Tuning an antibody Fv against VP5

The target is VP5, represented by a sequence that may be just one domain of the protein: MKNIYAIRDLKTNYGNPVCDINDDAAKRGFMMAVEYGQNELSKMPQDFELVKIGTFDEDTGEIVPCVMEIIITGFECLRLISREENSNAEK

The binder is an antibody Fv, whose heavy and light variable domains start as: VH: QVQLVQSGSELKKPGASVKVSCKASGYTFTKFDIHWVRQAPGQGLEWMGWIDTDDDKPTYADDFKGRFVFSLDTSVSTAYLQISSLKAEDTAVYYCARSRAGSFSLSYWGQGTLVTVSS VL: DIVMTQSPLSLPVTPGEPASISCKSSQSVYSPFSGKNYLAWYLQKPGQSPQLLIYWASNRASGVPDRFSGSGSGTDFTLKISRVEAEDVGVYYCKQDRSFSAFGQGTKLEIK

Predicted starting complex, target first:
């Protein structure tokens, strides 16, 4: 059983749905895409959010929608991504 | 310069409690997360979990749910590991380590705190 | 839970010779959102805290010599040291960061 996520563009529509193993993994993947990507998501994260939209049963192929749940916003990712004033060692 | 300085070694009896501190300096404490890692004598590294320094929310690996508690005092840039009802098998070096938000890569480590539990 | 298995567990090496350490995960560590493999390598030298060598399978951490290289994707990963030096002695751990986190059991590199 996997969860189904999408990246919602607040100014247009939803991106393609993607399965991931849990909310933590999807959240961390989204945050890393914001920080290190080279696309509109990374350049304008405030316009995007990661949402959970359902589940996928790998054994049966059944998709079950859920009430949409915001996992994290691009704005929150920006707030959490650190500026490196005194710590460049992680590069 | 980023530093994580841990409290000194502890000698405890079974059933007691211990609180290990990890004081951070050289960076904005709430912008990075703290992980705890255990190493029993002669053994490998065990990831115990992490605490989100922005919202104080701990997350524990399954084997560490129960007697292990992560906490923070952000006013002094310090993370804590508390172990209650100590057992002999809790004898280990306990490390704190820092990661960036969203990343669990552990770039900076404390020096470790030896906790010895014996009668 | 993602289980990490390292091989070999003990690796005696002559100085100047190459070394290779394998790490296999029970499940893929690849993130479809970030496009990264969440696999890191750490070295713990005798009497020291662990230090990060490699992140995202193949990226060297700051200050790590270029004789260290990581490769692999999905479930199969390799750390290579092109020419082992005396200072490389210690225990090497892989660590997955895909589903929470977990270390491999470690590979002890010894000079022989």

The site includes the helix carrying Arg28, Met32 and Glu35, a neighboring strand surface around Ile7 and Val18, and the C-terminal stretch from Arg79 onward. Binder residues take the prefix H: or L: and are numbered sequentially along each chain, while target residues have no prefix. Every structure and effect on binding here is computed, a plausible estimate rather than a measurement. Each round mutates the template, the best design so far, and is compared with it.

1. H:A101F in the binder is expected to lower affinity for the target. In CDR-H3, H:Ala101 rests against Leu80. Phenylalanine keeps that contact and reaches Met31 and Glu84, but the light chain loses packing on Asp20 and Ile21. The larger side chain may nudge the Fv out of position, and the template keeps alanine.

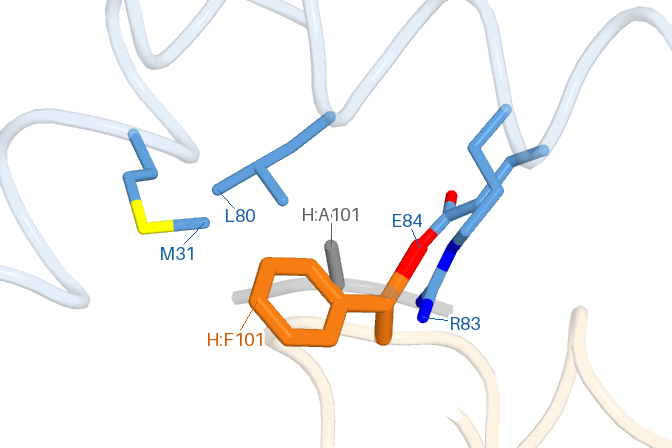
H:A101F beside Met31, Leu80, Arg83 and Glu84, with the old side chain gray, the new one orange and target residues blue. Each close-up shows one of several predicted models, with close polar atoms joined by dashes; the discussion ignores those that don't recur across predictions.

2. Predicted affinity for the target after H:R98N: reduced. H:Arg98 of CDR-H3 forms a salt bridge with Glu90, whereas the shorter, neutral asparagine makes no stable target contact. H:Ser103 and L:Tyr55 pick up contacts with the target's tail, but these apparently cannot replace the arginine, which stays.

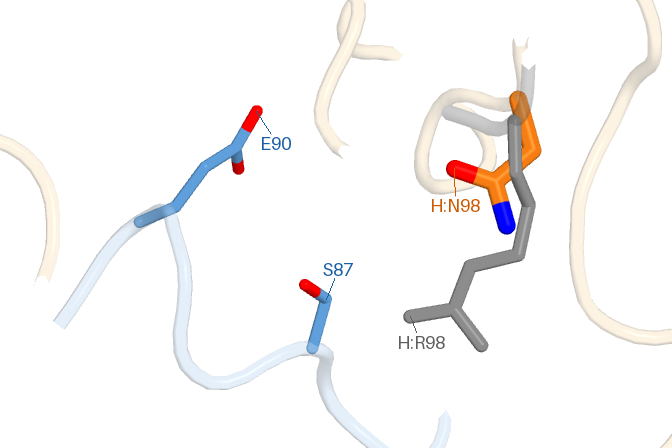
H:R98N with Ser87 and Glu90.

3. Binding, given H:S103Q, is predicted to drop sharply. H:Ser103 of CDR-H3 lies against Met32. With glutamine there is no reliable placement of the complex, so contacts cannot explain the loss. A longer polar side chain may be poorly suited to this greasy neighbor, and serine remains.

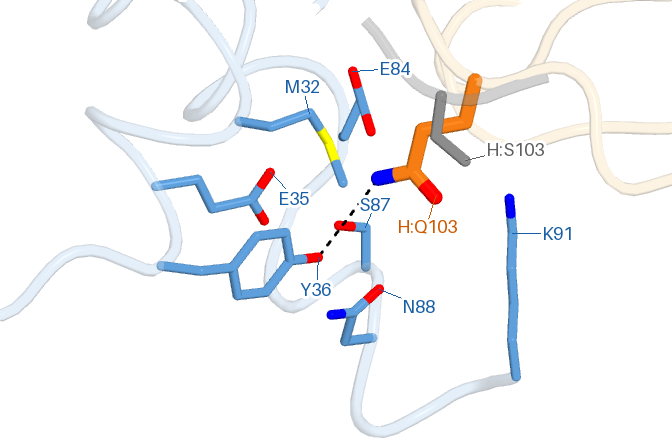
H:S103Q amid Met32, Glu35, Tyr36 and tail residues including Glu84 and Lys91.

4. H:F104I is expected to weaken binding. This CDR-H3 position touches Arg28 with either side chain, but the mutant loses CDR-L1 contacts with Val18 and Asp20, while L:Tyr38 gains Arg28 and Met32. A flat aromatic ring can lie along an arginine and attract its charge, which branched isoleucine probably cannot match. Phenylalanine stays.

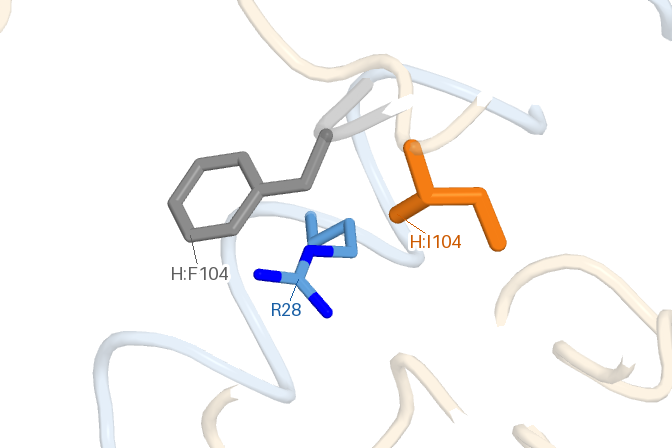
H:F104I next to Arg28.

5. Modelled affinity after H:S107F: improved. H:Ser107 in CDR-H3 contacts only Glu90. Phenylalanine covers Ala89 as well, and L:Tyr38 gains contact with Met32. The ring likely gives the tail a broader surface to settle on. This design becomes the template.

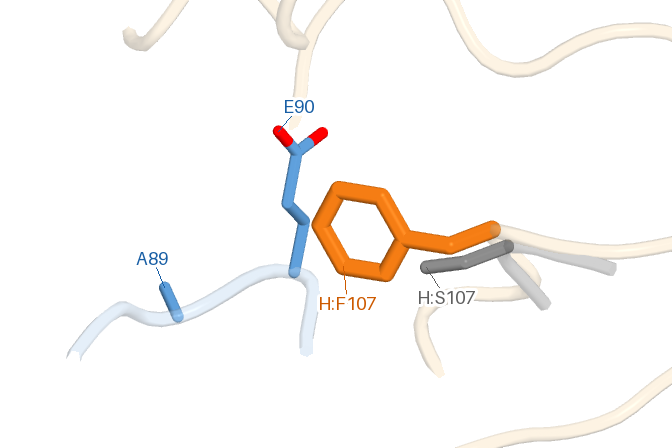
H:S107F with Ala89 and Glu90.

6. Binding, given H:K57T/H:F107Y/L:G35K, is predicted to rise. Neither H:57 in CDR-H2 nor L:35 in CDR-L1 holds a steady contact before or after. H:Tyr107 lies against Glu90 and Lys91, where phenylalanine covered Ala89 and Glu90. In addition, H:Arg98 hydrogen-bonds to the Lys91 backbone, H:Tyr108 meets Lys91, and L:Leu52 meets Glu90. A better-held tail is a plausible cause, though no single mutation can take the credit. All three enter the template.

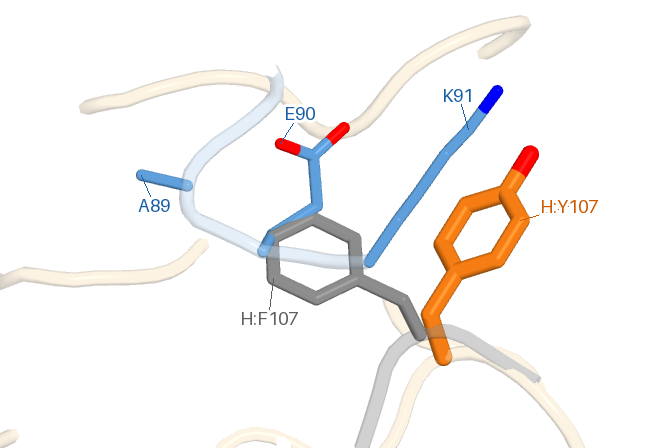
H:F107Y with Ala89, Glu90 and Lys91.

7. L:Y38K/L:R98L/L:F100I is expected to leave affinity about the same. L:Lys38 keeps the Met32 contact but puts a positive charge near Arg28. In CDR-L3, L:Leu98 gives up the Asp20 salt bridge and adds Ala25, retaining Ile21 and the backbone bond to Arg28. L:Ile100 trades packing on Asp24 for a backbone bond to Arg28. Gains and losses may cancel, and none of these mutations is carried forward.

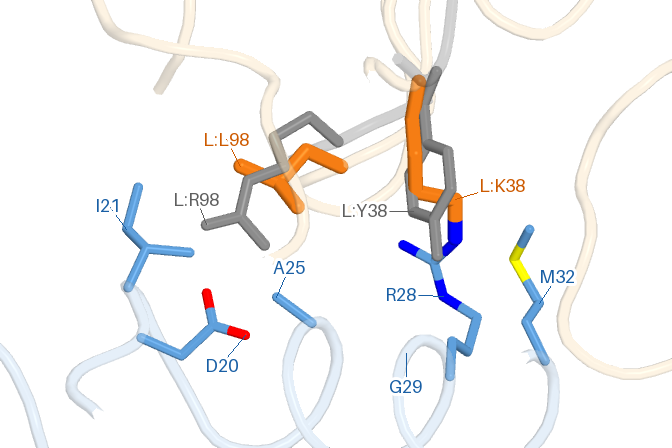
L:R98L and L:Y38K among Asp20, Ile21, Ala25, Arg28, Gly29 and Met32.

8. Predicted affinity after H:D54N: essentially unchanged. H:Asp54 of CDR-H2 pairs with Arg79 and leans on Leu80, while asparagine only grazes them. The salt bridge seems to contribute little, as is common when water competes for the charges. The template keeps aspartate.

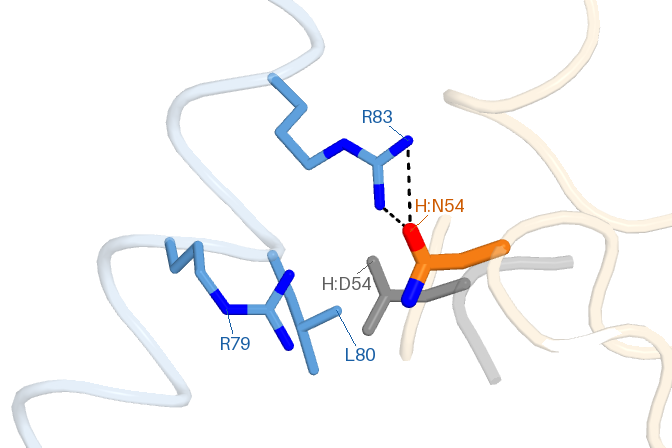
H:D54N near Arg79, Leu80 and Arg83.

9. Binding, given H:F104V, is computed to fall steeply. Valine still touches Arg28, but H:Phe32 lets go of Ser82, and both H:Asp54 and H:Ala101 leave Leu80. New contacts from H:Lys31 and H:Ser103 do not compensate. As with isoleucine, removing the ring seems to unsettle other loops, so phenylalanine is retained.

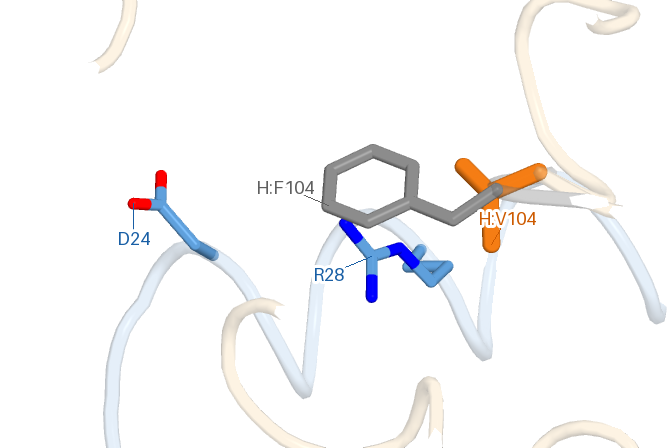
H:F104V with Asp24 and Arg28.

10. H:Y107N is expected to lower affinity greatly. Tyrosine supports Glu90 and Lys91, whereas asparagine has no lasting contact. H:Arg98, H:Arg100 and H:Tyr108 also lose their hold on Lys91. Together with round 5, this suggests that a large ring here organizes the tail better than a small polar group. Tyrosine stays.

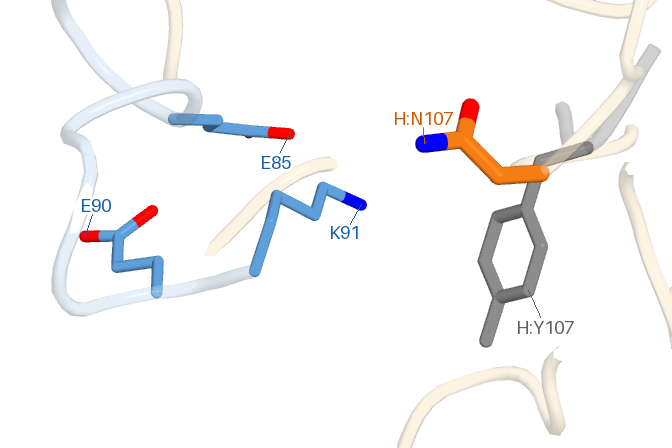
H:Y107N with Glu85, Glu90 and Lys91.

11. Modelled affinity after H:A101E: greatly reduced. The alanine sits against Leu80, and the glutamate variant yields no trustworthy complex to inspect. Both replacements tried here are larger than alanine, so space may be limited, and a charge beside leucine could add to the cost. The template is unchanged.

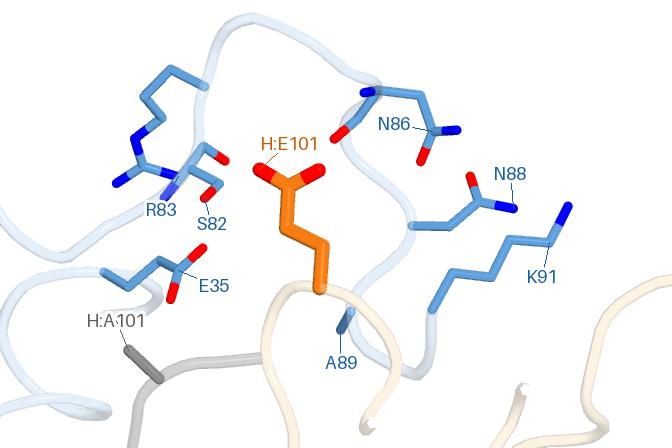
H:A101E, overlaid on the template's pose, with Glu35, Ser82, Arg83, Asn86, Asn88, Ala89 and Lys91.

12. Binding, given H:Y108Q, is predicted to drop. H:Tyr108, at the end of CDR-H3, lies against Lys91. Glutamine instead hydrogen-bonds to the Ala89 backbone, and both H:Arg98 and H:Tyr107 lose Lys91. The new bond appears to be worth less than a ring beside the lysine's long side chain, and tyrosine is kept.

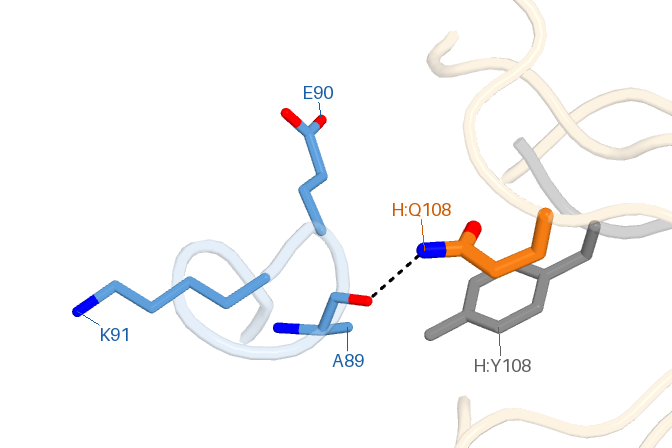
H:Y108Q with Ala89, Glu90 and Lys91.

13. H:F104E is expected to cut affinity severely. Glutamate could in principle pair with Arg28, the residue that phenylalanine rests on, yet no dependable binding arrangement emerges. Alongside isoleucine and valine, this suggests that the position needs an aromatic face more than an opposite charge. The mutation is discarded.

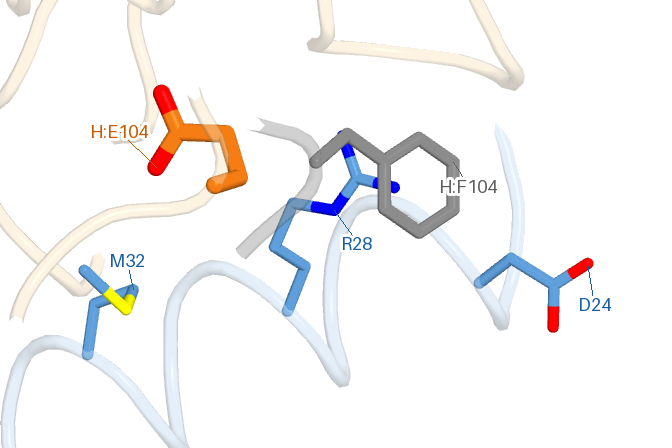
H:F104E with Asp24, Arg28 and Met32.

14. Predicted affinity after H:S103M: about the same. Serine only brushes Met32 in this template, while methionine nestles against Met32, Tyr36 and Ala89. Added contact thus need not mean added benefit. Since methionine is tolerated, glutamine's problem may have been polarity more than size, although the templates differ. Serine remains.

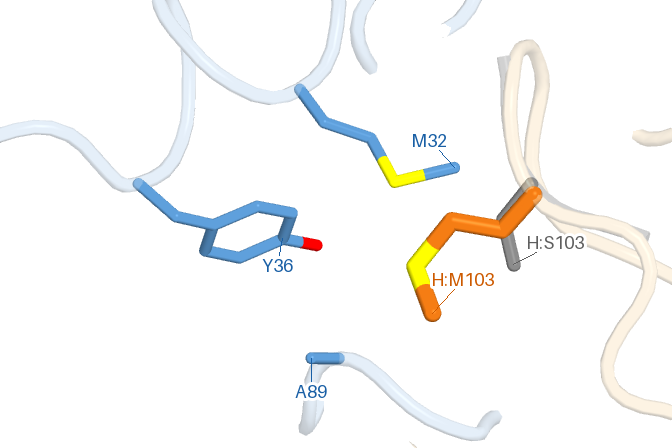
H:S103M with Met32, Tyr36 and Ala89.

15. Binding, given H:K31L/H:F104M/L:F33W, is predicted to drop sharply. In CDR-H1, H:Leu31 meets Asn86 and Ser87, where lysine touched Ser82. H:Met104 scarcely reaches Arg28. L:Trp33 keeps most of phenylalanine's contacts and hydrogen-bonds to Asp20, but loses Tyr5. The Fv shifts, gaining CDR-H1 bonds to Arg83 and Glu90 while breaking the salt bridge between H:Arg100 and Glu35. Losing the H:104 ring is a likely contributor, but the effects cannot be separated. None is adopted.

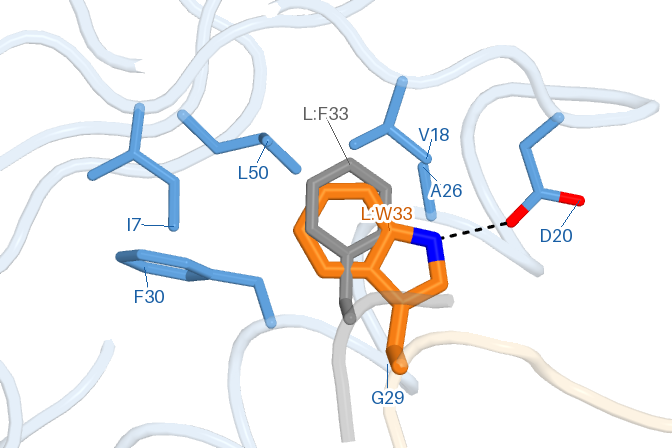
L:F33W among Ile7, Val18, Asp20, Ala26, Gly29, Phe30 and Leu50.

16. L:F33R is expected to lower affinity. L:Phe33 of CDR-L1 fills a largely hydrophobic patch formed by Tyr5, Ile7, Val18, Asp20, Ala26, Gly29 and Leu50. Arginine retains only Ile7, Val18 and Gly29, with no salt bridge to Asp20. A flexible, charged side chain probably fills this patch poorly, so phenylalanine stays.

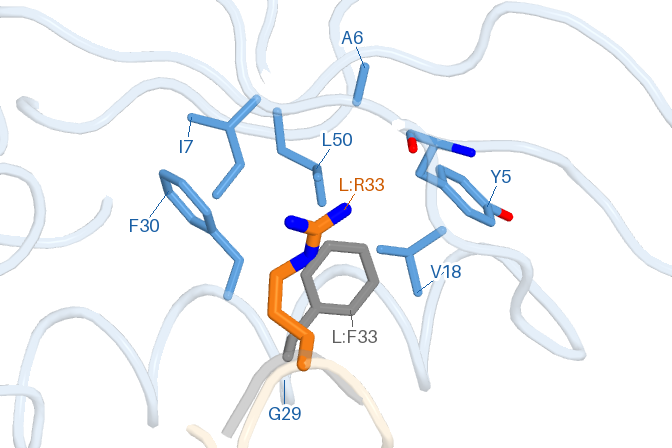
L:F33R among Tyr5, Ala6, Ile7, Val18, Gly29, Phe30 and Leu50.

17. Modelled affinity after L:Y38M: improved. Tyrosine and methionine both contact Met32 from CDR-L1, so the local contacts do not explain the gain. Elsewhere, H:Thr28 hydrogen-bonds to Glu85 and H:Arg100 to the backbones of Asn86 and Asn88, while L:Phe33 loses Asp20 and L:Ala61 loses Glu90. The flexible methionine may let the Fv settle closer to the tail. It joins the template.

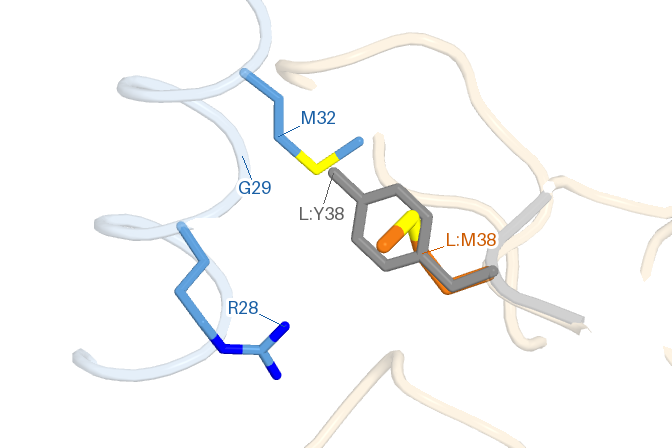
L:Y38M with Arg28, Gly29 and Met32.

The best design overall carries H:K57T/H:S107Y/L:G35K/L:Y38M. Its interface is modelled with confidence, and it is predicted to bind far better than the starting Fv: VH: QVQLVQSGSELKKPGASVKVSCKASGYTFTKFDIHWVRQAPGQGLEWMGWIDTDDDTPTYADDFKGRFVFSLDTSVSTAYLQISSLKAEDTAVYYCARSRAGSFSLYYWGQGTLVTVSS VL: DIVMTQSPLSLPVTPGEPASISCKSSQSVYSPFSKKNMLAWYLQKPGQSPQLLIYWASNRASGVPDRFSGSGSGTDFTLKISRVEAEDVGVYYCKQDRSFSAFGQGTKLEIK

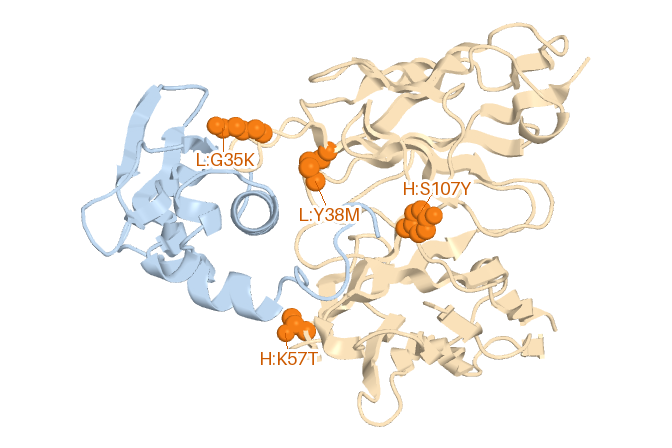
The final complex, with the target pale blue, the binder pale orange and side chains that differ from the start as orange spheres.

Against VP5, the predictions favor aromatic side chains at the main anchors: L:Phe33 in the hydrophobic patch, H:Phe104 against Arg28, and H:Tyr107 and H:Tyr108 along Glu90 and Lys91. They also favor arginine at H:98 to hold the tail, a small residue at H:101 beside Leu80, and methionine at L:38 against Met32. H:Arg100 bridges Glu35 and the tail, although it was never mutated. There is latitude at H:54, where asparagine is tolerated, and at H:103, which accepts serine or methionine. The predictions argue against removing the anchor rings, enlarging H:101, placing glutamine at H:103, or putting a charge at L:33 or H:104, even when an opposite charge lies close by.